# Fitting a helical minibinder to a metallo-endopeptidase domain

The surface covered by this binder is a patchwork of helices and loops, where aromatic and aliphatic side chains lie among charged groups and exposed glycine backbone. It belongs to a lysine-specific metallo-endopeptidase domain-containing protein from Pseudomonadota. The binder, a 70-residue miniprotein, meets it mainly through its first and third helices. Every structure and effect described here is computed rather than measured.

Target sequence: MRWARQRAIWIAKNIPSADVYFRNITAGSRSLTALLADSNIWVNFHATLNDFGVTPGAAGFATECAIGPSAFRIGRWTVLATLIHELAHCNGAPGGASTAAEDALPHCGLGTLTEFRTGVDDPHSPYTPGLSG

Starting binder: SEEEEEEAFRLSRSIFELLRVIRRRFGEGETLEEALRFLRSEVESSYSEYARKHLAEFEAVVRSIYERYQ

Predicted complex (target, then binder):
Amino acid sequence: MRWARQRAIWIAKNIPSADVYFRNITAGSRSLTALLADSNIWVNFHATLNDFGVTPGAAGFATECAIGPSAFRIGRWTVLATLIHELAHCNGAPGGASTAAEDALPHCGLGTLTEFRTGVDDPHSPYTPGLSG
Amino acid sequence: SEEEEEEAFRLSRSIFELLRVIRRRFGEGETLEEALRFLRSEVESSYSEYARKHLAEFEAVVRSIYERYQ
């Protein structure tokens, strides 16, 4: 969780399309930067969740979300992508058939394999070989 | 471990794109059974051995999408 939050902060700072997308999810939505700085938004671990993550409640804004163990079993990049997906829901992205929360990922540089290989996520772009956990 | 990290990264990116497609197809009326068939076919034909070992977890995610929005 700590690594994923720190990487999301880096994304918000260094990939301007992330804040632009998050500000435009719906009326009243905030930037990714603002969401990550908001101490009233809780990101919890949900030990029995059968999904990568969840944001409880009806459509609209929320202040609590959770990430499940399956994201952690796959790896830290799945935890990061899940965090960004759930923050989009906290920021007003609808669930269900809507792709609005998934669409946040390419705007955060977490898109196709080509983006990984070109180092979009790397603070030293291009991609720095030998990333360690 | 660099190989494992790269495989985990690739899986993260590709599975969320696949889930994006599945959400669109759910909105177009696709059944859970059809969605699971699509998921299994894509993971087994287009994904690495690392991805295939997590297939049950991906199936649970797809089931969760359908259960939450019935």
């Amino acid at each position: 969780m700590r690594w994923a939050r720190q990487r999301a902060i880096w994304i918000a700072k260094n990939i301007p399309s992330a804040d632009v997308y998050f500000r435009n999810i719906t009326a009243g939505s905030r930037s990714l930067t603002a969401l990550l700085a908001d101490s009233n938004i809780w990101v919890n671990f949900h030990a029995t969740l059968n999904d990568f993550g969840v944001t409880p409640g009806a459509a609209g804004f929320a202040t609590e979300c959770a990430i499940g163990p399956s994201a952690f079993r796959i790896g830290r990049w799945t935890v990061l992508a899940t965090l960004i997906h759930e923050l989009a829901h906290c920021n007003g992205a609808p669930g269900g058939a809507s792709t609005a929360a998934e669409d946040a990922l390419p705007h955060c540089g977490l898109g196709t394999l080509t983006e990984f290989r070109t180092g979009v996520d790397d603070p030293h772009s291009p991609y720095t070989p030998g990333l360690s956990g | 471990s660099e190989e494992e990290e790269e495989e985990a990264f690739r899986l993260s990116r590709s599975i969320f794109e696949l889930l994006r497609v599945i959400r669109r197809r759910f909105g177009e009326g696709e059944t859970l059974e059809e969605a699971l068939r699509f998921l299994r076919s894509e993971v087994e034909s287009s994904y690495s051995e690392y991805a295939r070992k997590h297939l049950a977890e991906f199936e649970a995610v797809v089931r969760s999408i359908y259960e939450r929005y019935q």

Each mutant is made from the running best, initially the starting binder, and is compared with it.

## 1. Arginine 13 to valine

In the binder's first helix, Arg13 lies against the target's Gly111 and forms a salt bridge with its Glu115. No effect on affinity is expected from valine, and the starting binder remains the running best. Val13 rests on the target's Gly111 and Thr112 with no ion pair, which suggests that this salt bridge is dispensable.

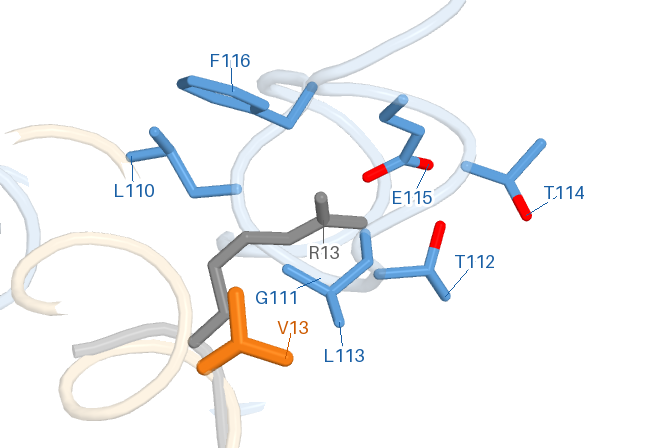
Arginine 13 (gray) to valine (orange), with target residues in blue, including Gly111, Thr112 and Glu115. In every panel, a dashed line is a polar contact in that particular model; the description keeps to bonds found in a majority of the models.

## 2. Tyrosine 50 to arginine

The binder's Tyr50, in the third helix, hydrogen bonds to the backbone of the target's Ile74. Following the change to arginine, predicted binding is enhanced, and this mutant becomes the running best. Arg50 only grazes Ile74, while the binder's Arg13 gains contact with the target's Leu110. These small changes do not clearly explain the improvement.

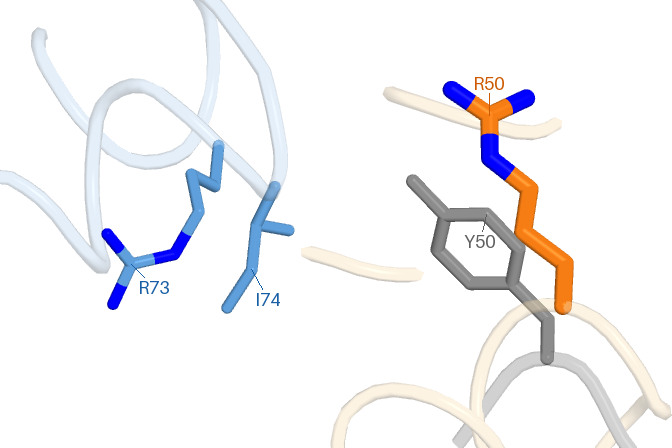
Tyrosine 50 to arginine, beside the target's Arg73 and Ile74.

## 3. Arginine 23 to methionine

Arg23, in the binder's first helix, pairs with the target's Glu102 and hydrogen bonds to the backbone of its Gly96. Once methionine is introduced, the design is predicted to be a far weaker binder and is set aside. No reliable bound arrangement emerges. Methionine is long and flexible but offers neither a charge nor a hydrogen bond donor, so both polar links are presumably lost.

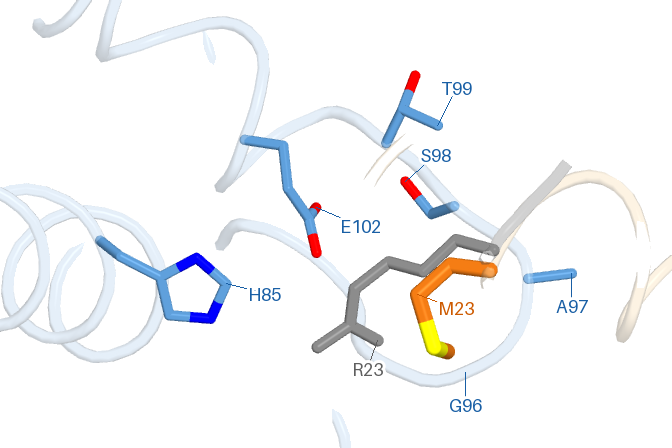
Arginine 23 to methionine, with the target's Gly96, Thr99 and Glu102.

## 4. Valine 61 to leucine

Val61, in the binder's third helix, sits against the target's loop residues Asp51 and Phe52. The predicted effect of leucine on affinity is detrimental, so valine stays. Leu61 keeps both partners, but the binder's Phe58 and Arg68 lose their packing against the target's Phe52 and Val54, respectively. The extra bulk probably pushes these neighbors off the loop.

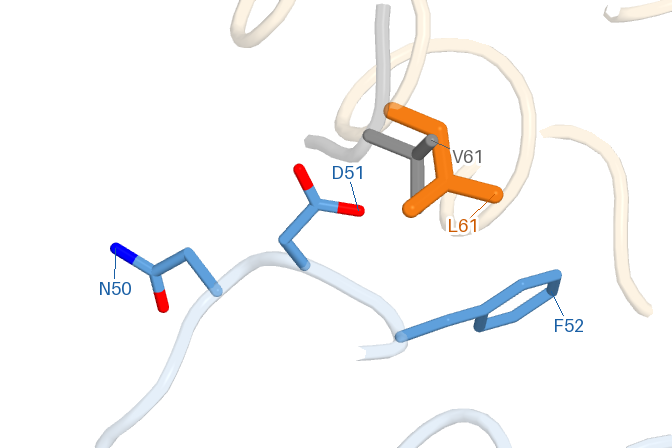
Valine 61 to leucine, beside the target's Asn50, Asp51 and Phe52.

## 5. Phenylalanine 9 to tryptophan

The binder's Phe9, in the first helix, touches the target's Trp77 and Tyr127. Following substitution with tryptophan, modelled binding is reduced, and phenylalanine is retained. Trp9 still meets Trp77 but exchanges Tyr127 for the target's Phe116. The larger ring may fit this aromatic patch less comfortably.

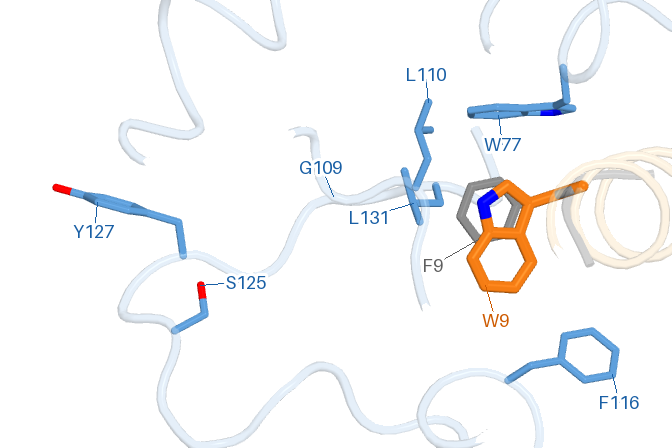
Phenylalanine 9 to tryptophan, among the target's Trp77, Phe116 and Tyr127.

## 6. Glutamate 5 to arginine, arginine 13 to asparagine and arginine 20 to serine

All three lie in the binder's first helix. Glu5 pairs with the target's Arg76 and hydrogen bonds to its Trp77. Arg13 touches the target's Leu110 and Val120, and Arg20 lies along the target's Thr99 and Glu102 while pairing with its Asp103. With these substitutions, the design is expected to be a weaker binder and is not kept.

Arg5 merely brushes the surface, Asn13 hydrogen bonds to the Leu110 backbone, and Ser20 keeps only Glu102. The broken salt bridges are a plausible cause, though no substitution can be blamed individually.

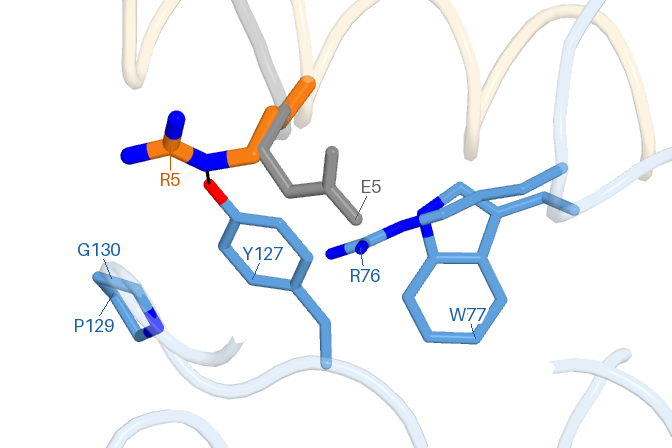
Glutamate 5 to arginine, near the target's Arg76, Trp77 and Tyr127.

## 7. Valine 61 to threonine

The binder's Val61 presents a wholly nonpolar side chain to the target's Asp51 and Phe52. The computed effect of threonine on affinity is detrimental, and valine again stays. Thr61 touches Phe52 and hydrogen bonds to Asp51. Because the two side chains are similar in shape, the new bond may simply fail to repay the cost of taking a hydroxyl out of water.

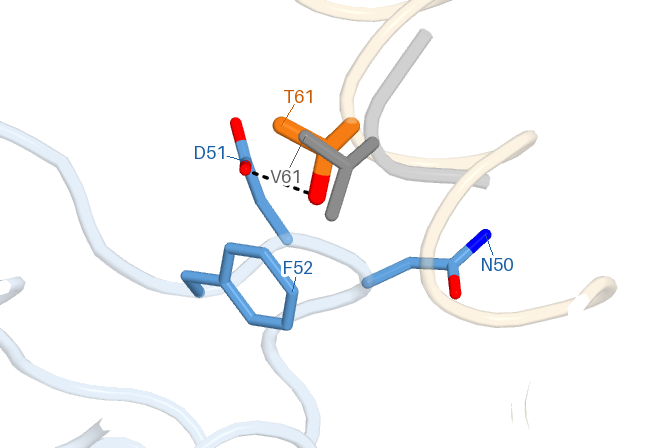
Valine 61 to threonine, with the target's Asn50, Asp51 and Phe52.

## 8. Glutamate 6 to aspartate, phenylalanine 16 to isoleucine and arginine 24 to isoleucine

In the binder's first helix, Phe16 nestles among the target's Phe52, Thr78, Ala81, Thr82 and Leu105. The binder's Glu6 touches the target's Tyr127, and Arg24 just reaches the target's Thr99. Following these substitutions, predicted binding is greatly reduced, and none is carried forward. The mutant has no dependable placement on the target. Removing the ring from its pocket is the likeliest cause, but that change is not tested alone.

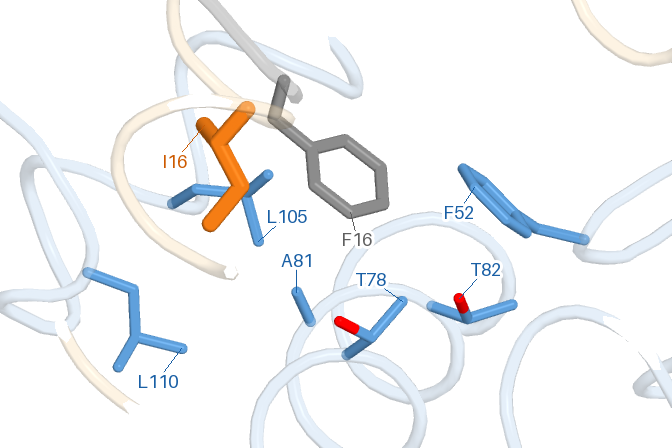
Phenylalanine 16 to isoleucine, amid the target's Phe52, Ala81, Thr82 and Leu105.

## 9. Arginine 23 to glutamate

This substitution reverses the charge of the binder's Arg23, partner of the target's Glu102 and Gly96. Once glutamate is introduced, the design becomes a far weaker binder in the prediction and is discarded. The complex is too uncertain to show contacts. Repulsion from Glu102 is likely, although the similar result with neutral methionine suggests that losing arginine's interactions is damaging enough.

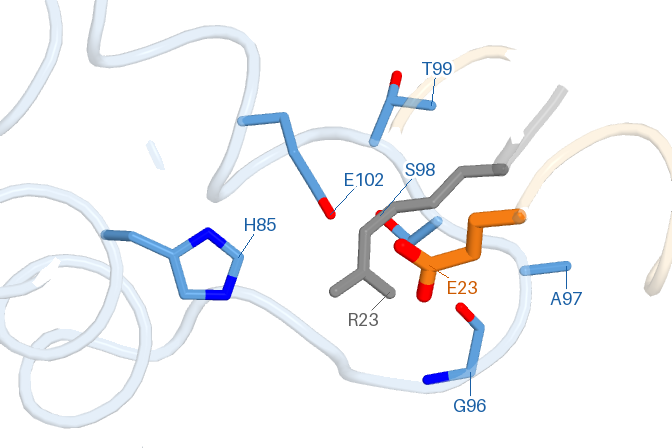
Arginine 23 to glutamate, with the target's His85, Gly96 and Glu102.

## 10. Glutamate 5 to lysine, arginine 20 to leucine and glutamate 57 to tyrosine

The binder's Glu5, Arg20 and, in the third helix, Glu57 form salt bridges with the target's Arg76, Asp103 and Arg73, respectively. The predicted effect of replacing them together is severely detrimental, and the running best stands. No trustworthy complex results. None of the new side chains complements the old partner's charge, which probably matters, but their separate contributions are unknown.

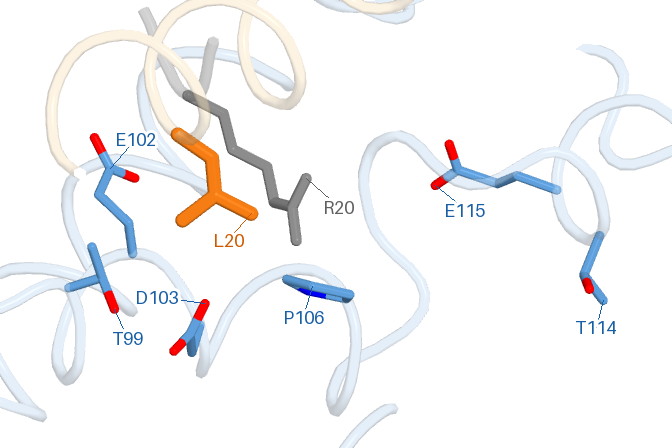
Arginine 20 to leucine, near the target's Thr99, Glu102 and Asp103.

## 11. Glutamate 5 to glutamine

Here the binder's Glu5, which engages the target's Arg76 and Trp77, changes alone. Following substitution with glutamine, computed binding is reduced, so glutamate stays. Gln5 hydrogen bonds to Arg76 and touches the target's Phe116, but the salt bridge and the Trp77 contact are gone. Since glutamine is nearly the same size, the negative charge appears to be what counts.

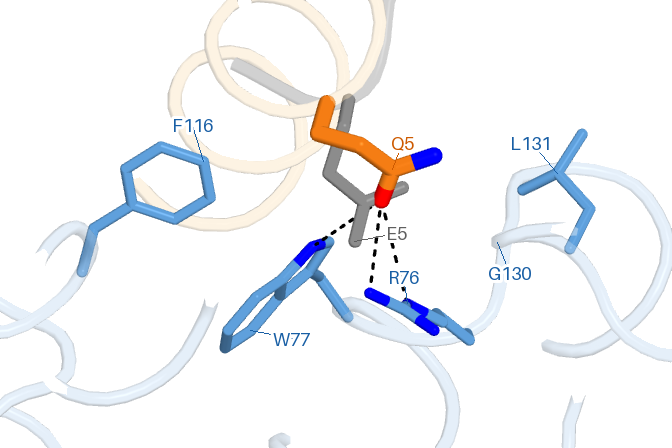
Glutamate 5 to glutamine, with the old binder laid onto the new pose, near the target's Arg76, Trp77 and Phe116.

## 12. Valine 61 to methionine

The binder's Val61, against the target's Asp51 and Phe52, now gives way to a longer, unbranched side chain. With methionine in place, the design is predicted to be a weaker binder and is dropped. Met61 keeps both partners, yet the binder's Phe58 and Arg68 lose the same packing as with leucine. Flexibility apparently cannot make up for excess size here.

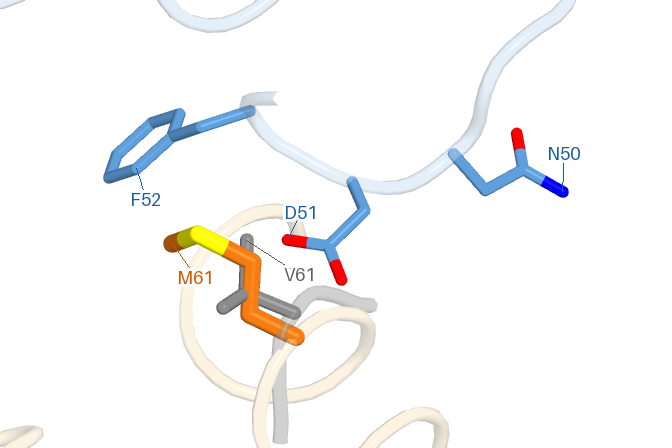
Valine 61 to methionine, beside the target's Asn50, Asp51 and Phe52.

## 13. Tyrosine 69 to alanine

Tyr69, in the binder's terminal loop, covers the target's Gly95 and Gly96. No effect on affinity is expected from alanine, and the running best is unchanged. Ala69 makes no lasting contact with the target, so the ring's packing seems to contribute little.

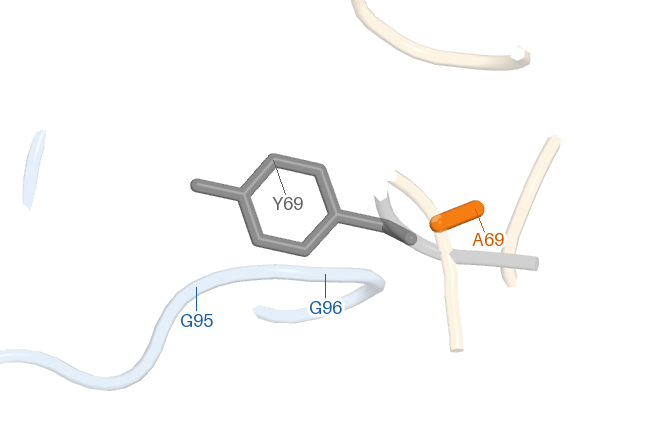
Tyrosine 69 to alanine, with the target's Gly95 and Gly96.

## 14. Alanine 8 to aspartate

Ala8, in the binder's first helix, scarcely reaches the target's Trp77. Following the change to aspartate, modelled binding is enhanced, and this mutant becomes the running best. Asp8 now rests against Trp77, although the binder's Ile15 loses contact with the target's Phe52. Closer contact may help, as may a negative charge near the target's Arg76, but no salt bridge is seen from Asp8.

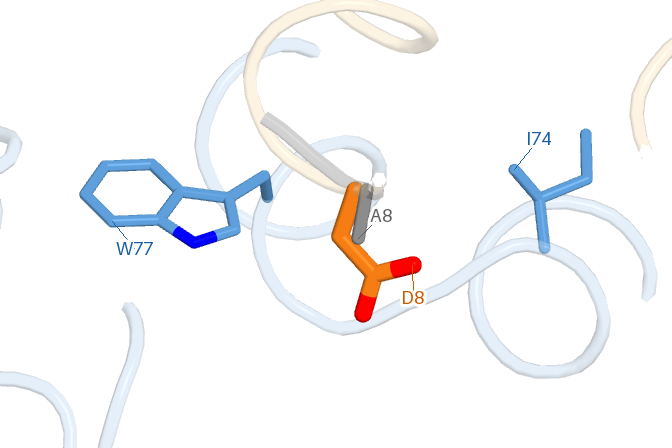
Alanine 8 to aspartate, beside the target's Ile74 and Trp77.

## 15. Aspartate 8 to valine

The binder's new Asp8 lies against the target's Trp77. Once valine is introduced, the design is expected to be a far weaker binder, so aspartate stays. Val8 touches the target's Gly75 as well as Trp77, while the binder's Arg50 loses a hydrogen bond that it makes to the target's Ile74 backbone in the running best. Contact with Trp77 is evidently not enough. The lost charge, or valine's branched shape, which suits helices poorly, may be responsible.

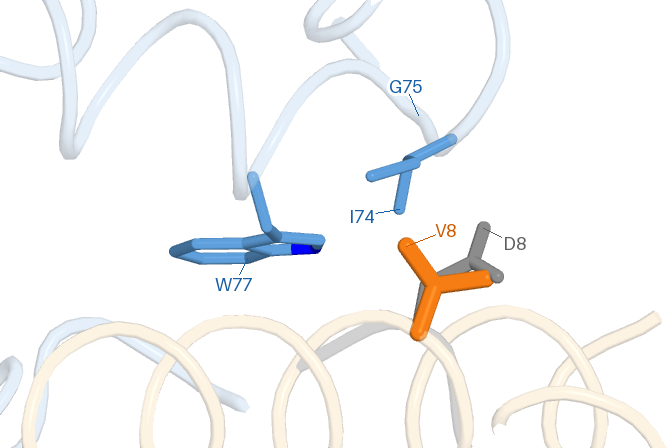
Aspartate 8 to valine, with the target's Ile74, Gly75 and Trp77.

## 16. Arginine 23 to leucine, valine 61 to tyrosine and serine 64 to histidine

The binder's Arg23 holds the target's Gly96 and Glu102. In its third helix, Val61 meets the target's Asp51 and Phe52, and Ser64 hydrogen bonds to that aspartate. The predicted effect of the combination is severely detrimental, and it is not kept. No credible binding geometry is found. The result agrees with earlier losses from replacing Arg23 or enlarging Val61, and says nothing separate about Ser64.

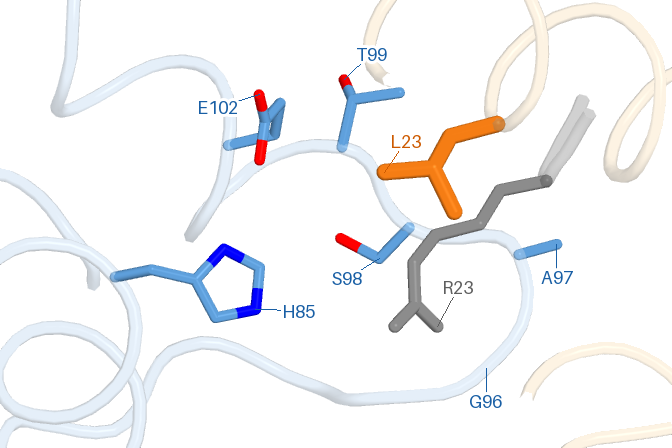
Arginine 23 to leucine, near the target's Gly96, Ala97 and Glu102.

## 17. Glutamate 17 to alanine

Glu17, in the binder's first helix, makes only glancing contact with the target's Thr112 and Leu113. Following the change to alanine, predicted binding is greatly enhanced, giving a new running best.

Ala17 sits against the target's Phe116 and Gly119. Its binder neighbors also gain: Phe16 reaches Phe116, Ile15 regains the target's Phe52, and Arg20 hydrogen bonds to the target's Thr99, although Arg50 loses its backbone bond. Removing a long, charged side chain probably lets this part of the target settle closer to the helix.

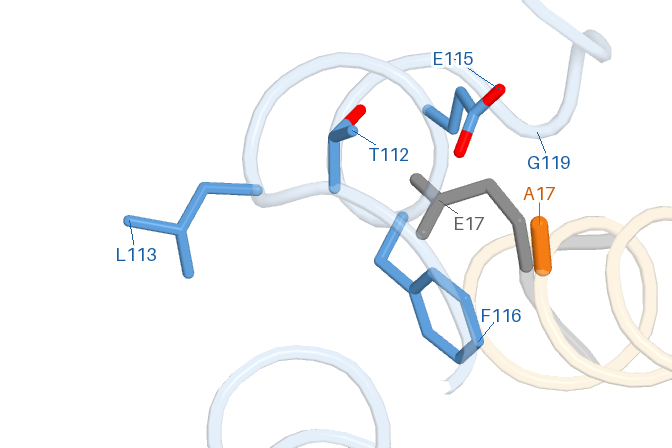
Glutamate 17 to alanine, with the target's Thr112, Leu113, Phe116 and Gly119.

## 18. Glutamate 6 to arginine

The binder's Glu6 leans on the target's Tyr127. Once arginine is introduced, the design is computed to be a weaker binder and is set aside. Arg6 still touches Tyr127. Elsewhere, the binder's Arg10 gains packing against the target's Asp121, and Ile15 parts from the target's Phe52. These contacts offer no clear reason for the decline.

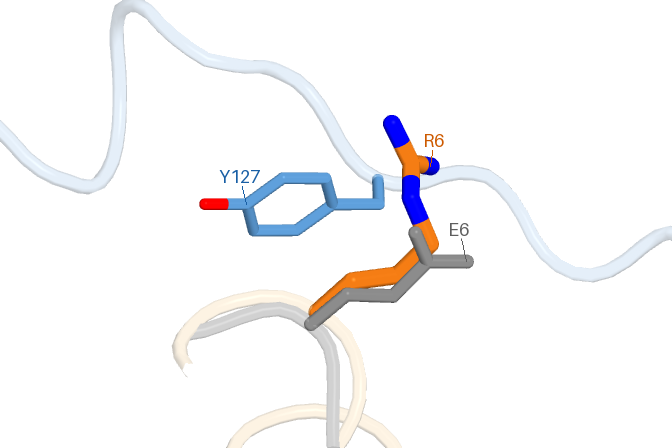
Glutamate 6 to arginine, beside the target's Tyr127.

## 19. Glutamate 6 to arginine, arginine 10 to methionine and tyrosine 69 to glycine

In the binder's first helix, Glu6 touches the target's Tyr127 and Arg10 pairs with the target's Asp121. The binder's Tyr69 covers the target's Gly95 and Gly96. The predicted effect of the three substitutions on affinity is beneficial, and all are carried forward.

Arg6 and Met10 both lie against Tyr127, and Gly69 forms a backbone-to-backbone hydrogen bond with Gly96. These contacts may outweigh the loss of salt bridges from the binder's Arg10 and Arg68. Since Arg6 alone is unfavorable, the gain presumably depends on one or both of its companions, but neither can be singled out.

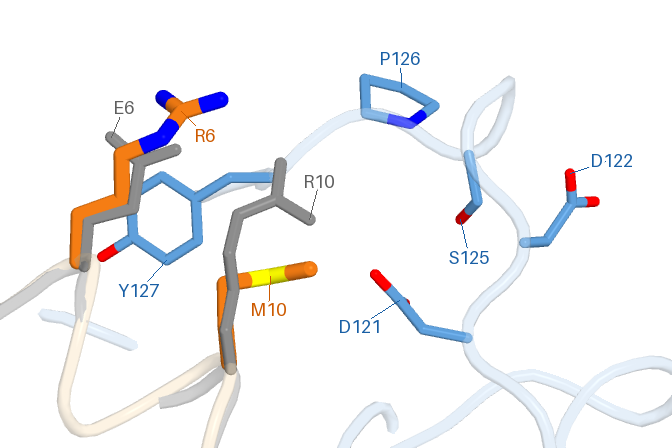
Arginine 10 to methionine and glutamate 6 to arginine, near the target's Asp121, Pro126 and Tyr127.

## The best design and what the target favors

The last mutant is the best overall, with a confidently modelled interface and far better predicted binding than the start. It carries Arg6, Asp8, Met10, Ala17, Arg50 and Gly69.

Final binder: SEEEEREDFMLSRSIFALLRVIRRRFGEGETLEEALRFLRSEVESSYSERARKHLAEFEAVVRSIYERGQ

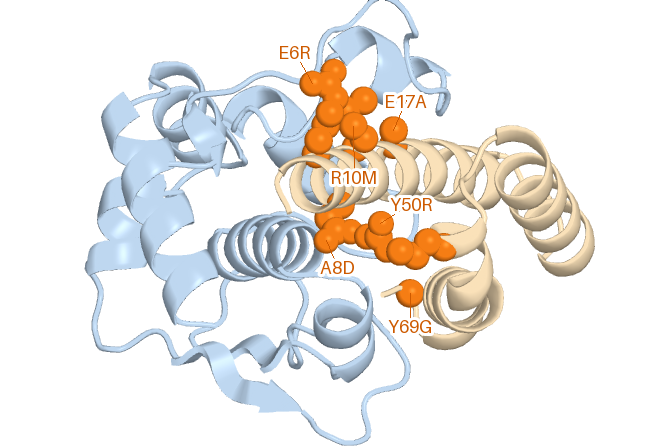
The whole final complex, with the target pale blue, the binder pale orange and side chains that differ from the start as orange spheres.

The predictions favor a first helix with an aromatic center and complementary charges toward each end. The clearest requirement is arginine at binder position 23, facing the target's Glu102 and Gly96. Glutamate is preferred at position 5, opposite the target's Arg76, and phenylalanine over tryptophan at position 9, against the target's Trp77. The binder's Phe16 in its pocket and Arg20 beside the target's Asp103 also look worth keeping, though that evidence comes only from combined substitutions.

Around these anchors, the predictions favor alanine over glutamate at binder position 17, aspartate over alanine or valine at 8, and, for unclear reasons, arginine over tyrosine at 50. Position 61 does best with compact, nonpolar valine, while the binder's Arg6, Met10 and Gly69 are supported only as a set. The predictions discourage neutralizing or reversing the anchoring charges, placing valine at position 8, and presenting extra bulk or a hydroxyl to the target's Asp51 and Phe52 from position 61.